The target is a bacterial DUF4258 domain-containing protein.

Target sequence: MSKNDPFFEILTLLNCTICVTVTYWEIITQIKHPIMKGQEKLVQETLSKPDEIRRSRSDPNVYLFYQFQRPKRWLCAIIRKLNGDGFLITTYPTDAIKEGEILWQK

Starting binder sequence: MTVKEMVKALLKEFRKKAKELLQEYGEEEAIEPIEVLQMSIEMRAYNFTMRKGESEENASKVLKVVNNEMKKIEKEVKEEYRAQ

Predicted starting complex, target first:
């Protein structure tokens, strides 16, 4: 399997499909956020069935998807969406959702 | 331009832009845009290294160096912000 091959694809709640390559997932899980290693299904669930979506205050094409896991534990997946195309920027756990503009909430 | 020169330029860019984000949004609201900036800079370093004809292994090592240096810079700029 080429490292540029798709590792997973998921249709997000914003109706765009995200393809994450093997190489990009390795950069996230081996370098940026090692705690995410093995969590690709959780990321897919967060993108398809989030508890909250907010728009970035700094970039109107950037969206933060949050899913509740337990008290003081949320999963955040950050995407760029442009003209129906989606790209996973990064993903990590966080202890709280930040206050700000909410685009969607369960 | 060499890979080393590119890394130096990218780290200078990161320091400047991270400071601007902290000033504009404050520490808490700057978390996500700084993370997005870091991912952008890291991929630019990786892709530049690949375009210079180096291996994926070497490009990943460059990305890791850039990531580690940005962690140091992020700490420094946050300390400066808090001291204002």

All structures and changes in binding described here are computed predictions, not laboratory measurements.

## Candidate 1

The starting binder is our first template, the design on which replacements are made. What does S60->F, in its helix 3, do?

Prediction: Binding is expected to stay about the same, so the template is kept. Serine only grazes target I31, whereas phenylalanine lies against target E26, I27 and I31, and binder E29 gains a hydrogen bond to the backbone of target E99. The contacts do not explain why these additions bring no benefit.

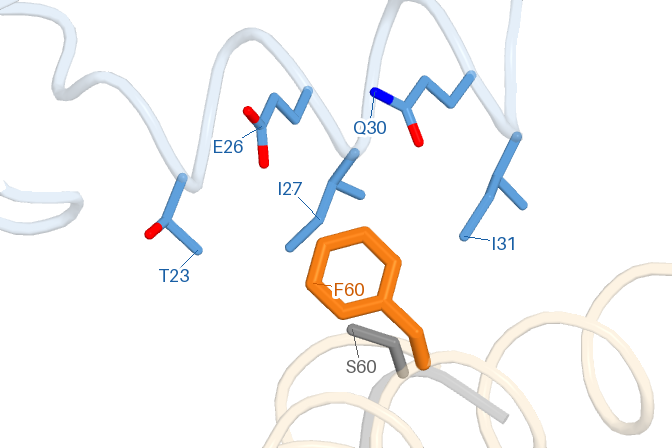
S60->F, with the old side chain in gray, the new one in orange, and target T23, E26, I27, Q30 and I31 in blue. Throughout, dashed lines are the polar contacts of just the one model drawn; the discussion ignores those that don't recur across predictions.

## Candidate 2

How does shortening an acidic side chain in helix 3, E56->D, affect binding?

Prediction: The candidate is predicted to bind far worse and is dropped. Glutamate makes only faint contact with target K3, and aspartate with K3 and T23. The binder adopts a different pose, which such slight contacts do little to explain.

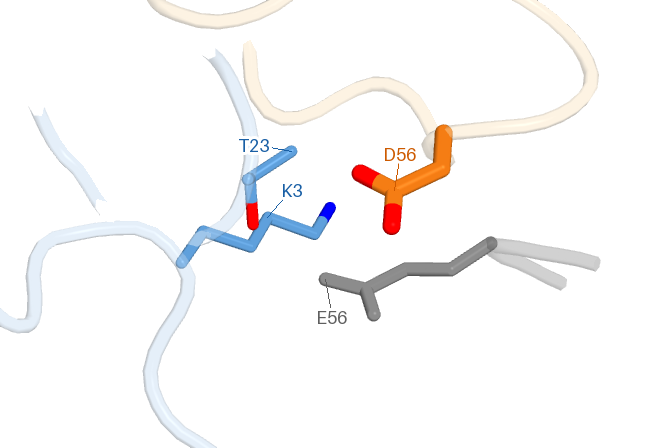
E56->D beside target K3 and T23.

## Candidate 3

What follows from N67->H in helix 3?

Prediction: Predicted affinity is lower, and N67 stays. Asparagine rests against target I31 and hydrogen-bonds to target K32. Histidine touches both but lacks the hydrogen bond, suggesting that the small amide fits this spot better than a ring.

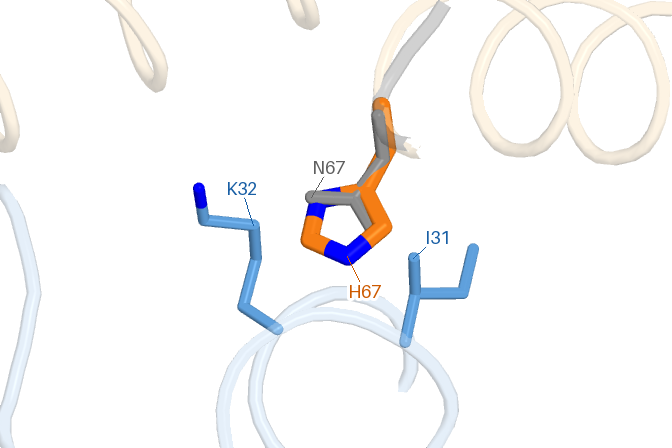
N67->H with target I31 and K32.

## Candidate 4

What happens when helix 2 receives both E29->G and Y46->A?

Prediction: The pair is expected to hurt and is not kept. Glycine gives up a salt bridge and packing with target R57, while alanine loses tyrosine's light touch on target T23. The binder shifts: its V36 moves from target I89 to V62, and its M39 leaves target K32 and T90. This candidate alone cannot tell us which replacement is responsible.

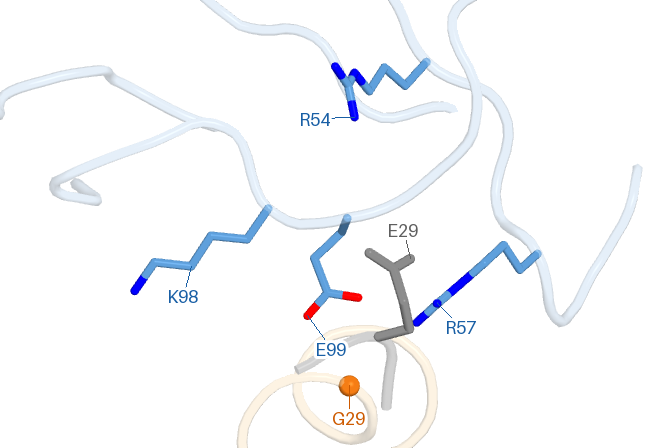
E29->G near target R54, R57, K98 and E99.

## Candidate 5

What if an acid takes the place of a ring in helix 2, with Y46->D?

Prediction: The predicted effect is strongly negative, so the template stands. Tyrosine only brushes target T23, yet with aspartate the binder cannot be placed reliably on the target. The ring may support the interface or the binder's fold more than its sparse contacts suggest.

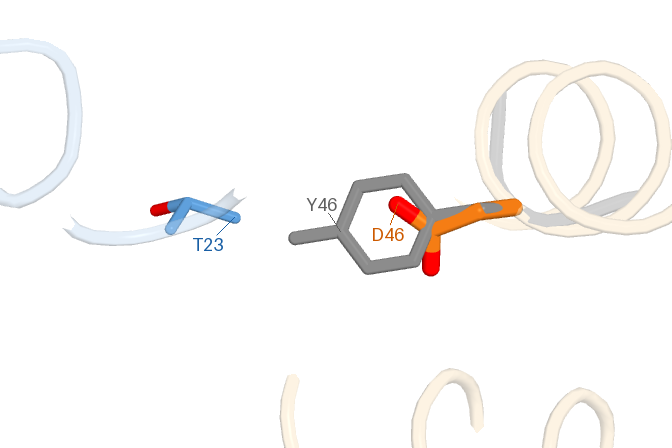
Y46->D near target T23, with the candidate laid onto the template's pose.

## Candidate 6

How do E28->W and Q38->D, both in helix 2, fare together?

Prediction: Predicted affinity is essentially unchanged, and neither is adopted. Position 28 trades a salt bridge with target K98 for packing against target A96, while position 38 trades a hydrogen bond to target K32 for a salt bridge with it. The pose shifts, and the gains and losses may simply cancel.

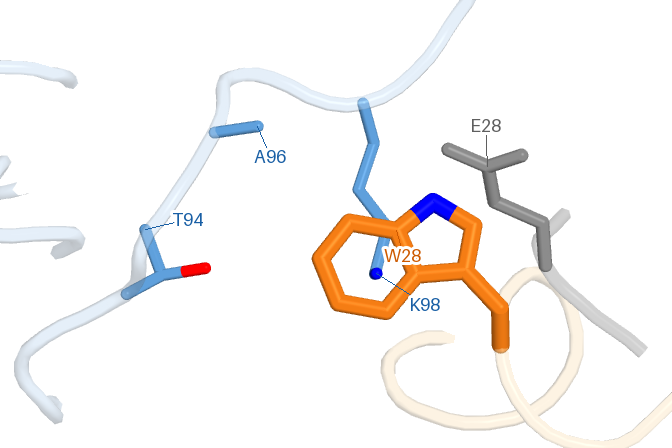
E28->W alongside target T94, A96 and K98.

## Candidate 7

What does E29->G do on its own?

Prediction: It is computed to be favorable, and this candidate becomes the template. The salt bridge with target R57 disappears, and binder E35 lets go of target T90. However, binder E32 gains a backbone hydrogen bond to target E99, despite their like charges. Removing the side chain may let that target loop settle against helix 2. Candidate 4 differs from this one only by Y46->A, which points to the lost tyrosine as its problem.

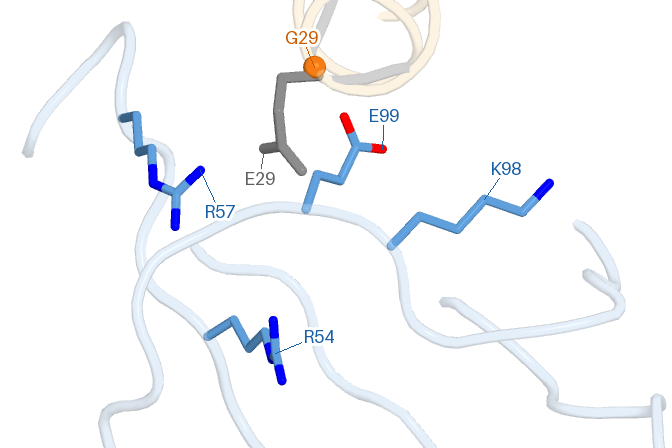
E29->G with target R54, R57, K98 and E99.

## Candidate 8

What comes of pairing E28->D in helix 2 with E56->L in helix 3?

Prediction: Predicted affinity is far lower, and the pair is discarded. Position 28 goes from grazing target E99 to forming a salt bridge with target K98. Position 56 exchanges faint contacts with target M1 and K3 for one with N4, and binder E42 stops packing against target K32. These modest changes do not account for so large a drop, and neither replacement can be singled out.

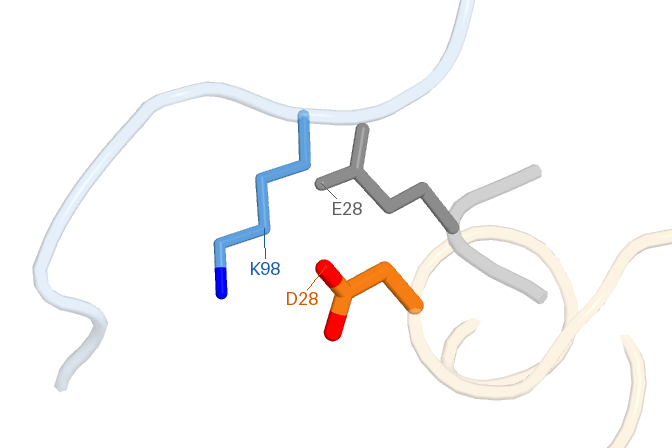
E28->D next to target K98.

## Candidate 9

How does the binder respond to E32->L and Q38->E in helix 2?

Prediction: It is predicted to bind much worse, so both are left behind. Leucine preserves the packing against target L64 and I78, but the hydrogen bond to target S56 and the backbone bond to target E99 are gone. Binder E38 forms a salt bridge with target K32 in place of a hydrogen bond, while packing against target S58 and Y92 is lost elsewhere. Since candidate 6 tolerates an acid at 38, E32->L is the likelier cause, though it is not tested alone.

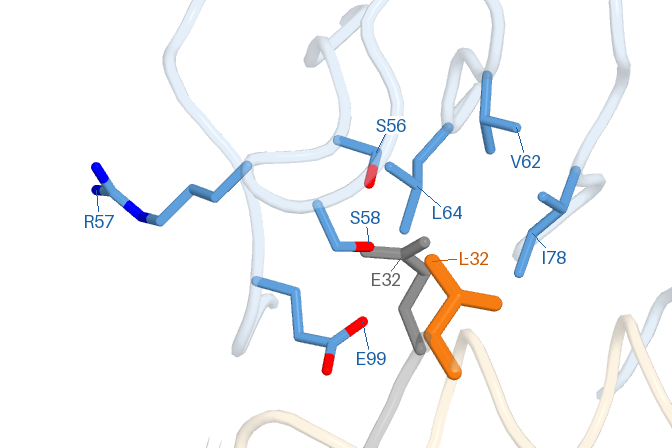
E32->L among target S56, R57, S58, V62, L64, I78 and E99.

## Candidate 10

What is the effect of exchanging a proline in helix 2, P33->V?

Prediction: The exchange is computed to be highly unfavorable, and proline stays. P33 sits against target S58, whereas the valine candidate has no dependable docked position. Proline restricts the backbone and may shape this part of the helix to fit the target's loop.

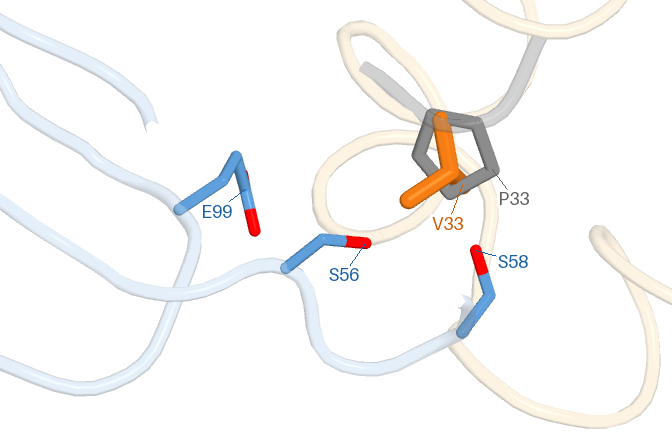
P33->V near target S56, S58 and E99.

## Candidate 11

In helix 1, what does Y25->L change?

Prediction: The predicted effect is negative, and the template keeps Y25. Tyrosine leans on target S58, which leucine hardly reaches. Binder E35 regains its hydrogen bond to target T90, but this apparently does not make up for losing the longer aromatic side chain.

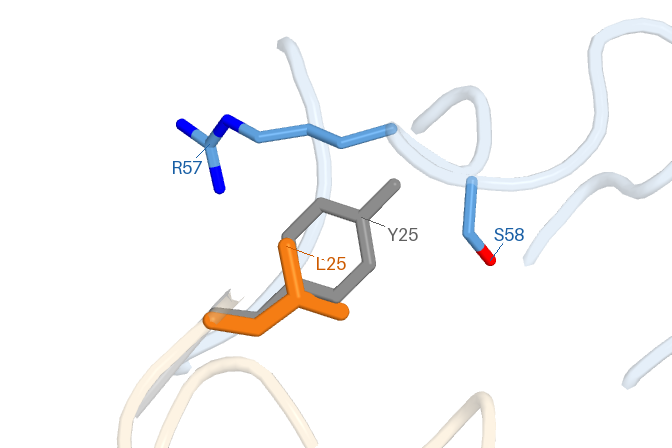
Y25->L beside target R57 and S58.

## Candidate 12

What if one hydrophobic residue in helix 2 replaces another, with M43->V?

Prediction: This is expected to hurt greatly and is not carried forward. Methionine nestles against target Y24 and I27, while valine meets target I89 in a different binding pose. A short, branched side chain probably cannot span the distance to the target helix as methionine does.

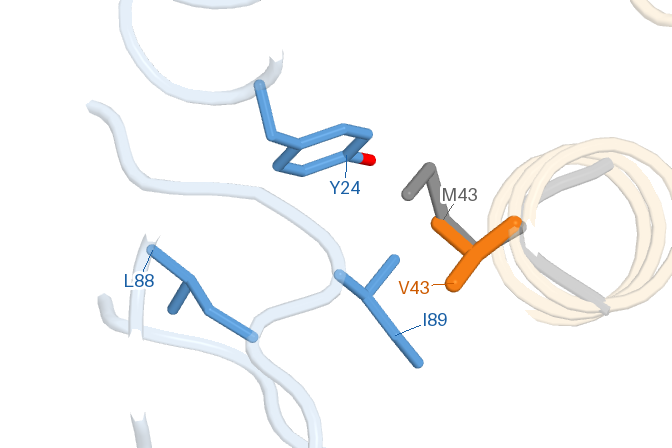
M43->V with target Y24, L88 and I89, the template binder laid onto the candidate's pose.

## Candidate 13

How does S60->F in helix 3 fare on the template carrying G29?

Prediction: Predicted affinity is higher, making this the new template. Where serine skims target I31, phenylalanine covers E26, I27, Q30 and I31 along the target helix, plausibly burying nonpolar surface. Binder E35 gains a salt bridge with target K32 as binder E42 loses its own, and binder E56 hydrogen-bonds to target T23. The same replacement is neutral in candidate 1, so its value appears to depend on the residue at 29.

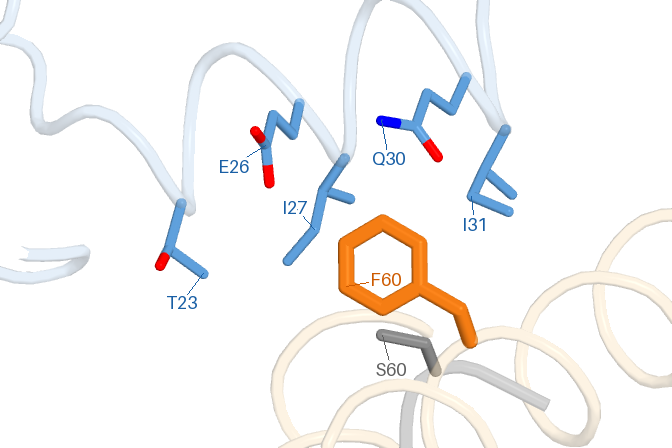
S60->F with target T23, E26, I27, Q30 and I31.

## Candidate 14

What does a larger side chain in helix 2, V36->Y, bring?

Prediction: The candidate is predicted to bind worse, so V36 remains. Valine contacts target I89, and tyrosine extends to target V62 and R80 as well, but binder M39 loses its hold on I89. The ring may crowd a part of the target's sheet that suits a compact residue.

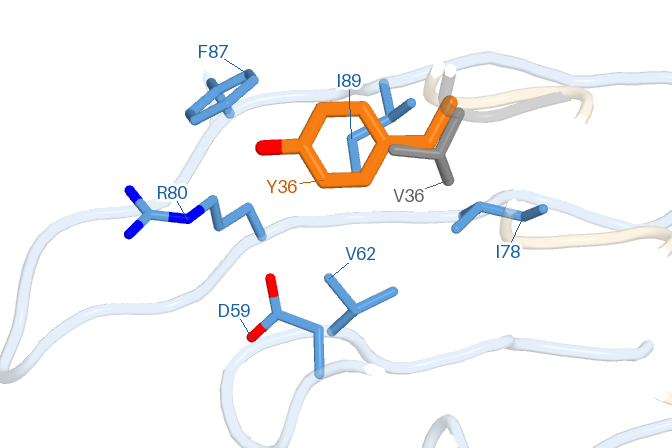
V36->Y among target D59, V62, I78, R80, F87 and I89.

## Candidate 15

What happens with E56->F in helix 3?

Prediction: The predicted effect is neutral, and the template is unchanged. Phenylalanine still lies against target K3 but forfeits the salt bridge to it and the hydrogen bond to target T23. It also removes a negative charge near target E26, which may offset those losses.

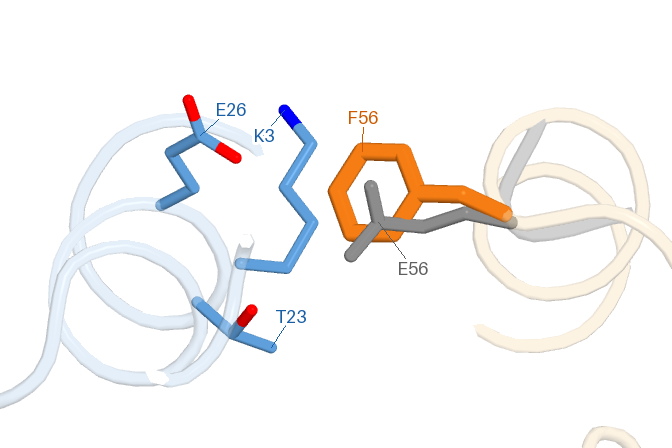
E56->F near target K3, T23 and E26.

## Candidate 16

How does P33->L in helix 2 compare with the template?

Prediction: Predicted affinity is much lower, and proline is again retained. Leucine scarcely meets target S58, where proline fits closely, and neighboring binder E32 loses its backbone hydrogen bond to target E99. Together with the valine result, this suggests that proline's geometry matters more than hydrophobic bulk.

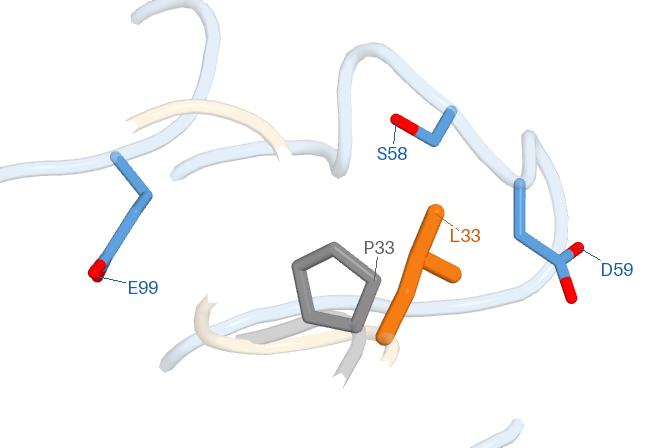
P33->L beside target S58, D59 and E99.

## Candidate 17

What results from combining E42->L in helix 2 with L63->V in helix 3?

Prediction: The pair is expected to help, and both enter the template. E42 only brushes target I31 and K32, whereas leucine settles against target I27 and K32. The smaller V63 keeps target I31 but releases I27. Binder M39 also reaches target I28, while binder F60 leaves target Q30. Leucine may fill space that valine frees around I27, though neither replacement can be credited alone.

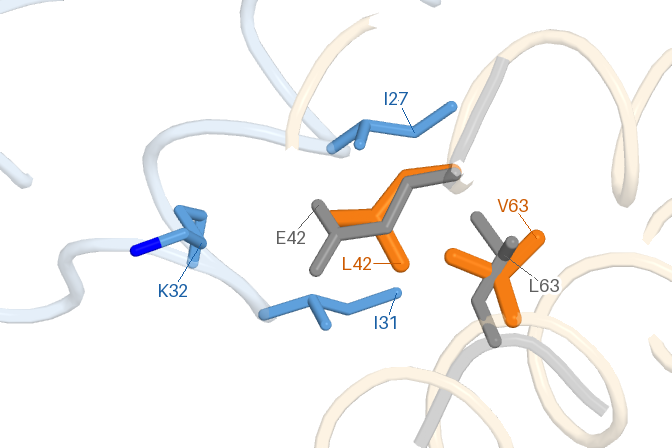
L63->V and E42->L with target I27, I31 and K32.

## Candidate 18

What does M43->L do in helix 2?

Prediction: The candidate is predicted to bind about as well as the template, which keeps M43. Leucine holds on to target Y24 but not I27. Binder N67 loses a hydrogen bond to the backbone of target I31, while binder E35 gains one to target T90. Unlike valine, leucine seems long enough to preserve the contact with Y24.

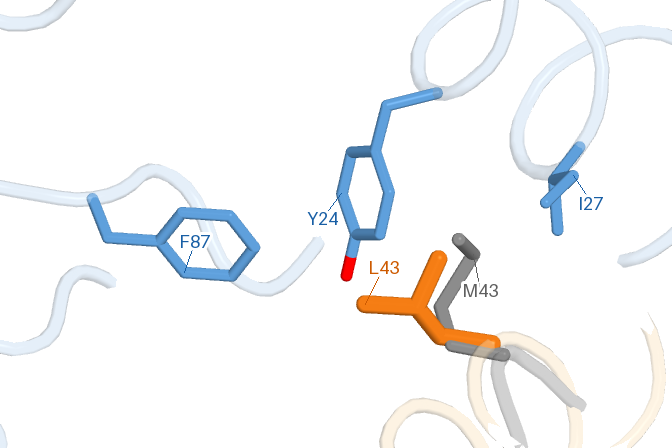
M43->L alongside target Y24, I27 and F87.

## What the predictions favor

The best design overall is candidate 17, which carries E29->G, E42->L, S60->F and L63->V and is predicted to bind far better than the starting binder.

Its sequence: MTVKEMVKALLKEFRKKAKELLQEYGEEGAIEPIEVLQMSILMRAYNFTMRKGESEENAFKVVKVVNNEMKKIEKEVKEEYRAQ

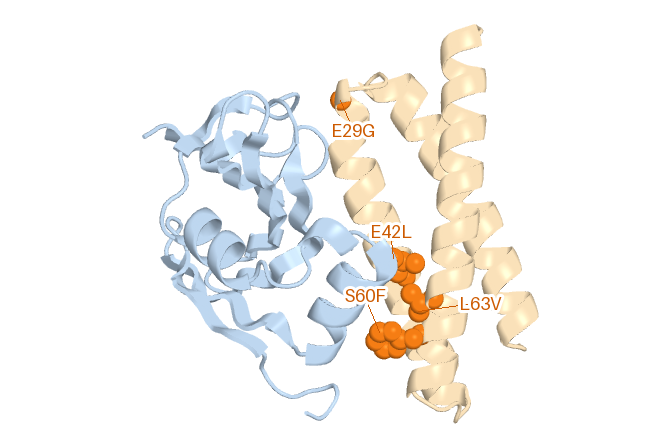
The whole final complex, with the target in pale blue, the binder in pale orange and the side chains that differ from the start as orange spheres.

The predictions favor a hydrophobic binder face against the target helix bearing Y24, I27 and I31. That face includes M39, methionine or leucine at 43, tyrosine at 46, phenylalanine at 60, and L42 paired with V63. Beside it, a compact V36 suits target I89. Polar binder residues line the edge, with E35 and Q38 engaging target K32, and N67 bonding to the backbone of target I31.

Toward the target loops holding S56, S58 and E99, the favored binder has tyrosine at 25, glycine at 29 and proline at 33, and probably needs the hydrogen-bonding glutamate at 32. The predictions argue against valine or leucine at 33, a bulky ring at 36, valine at 43, alanine or aspartate at 46, and histidine at 67. Position 56 accepts glutamate or phenylalanine, but aspartate fares poorly. An extra contact or salt bridge does not by itself mean higher predicted affinity, so judge each replacement by how the whole interface responds.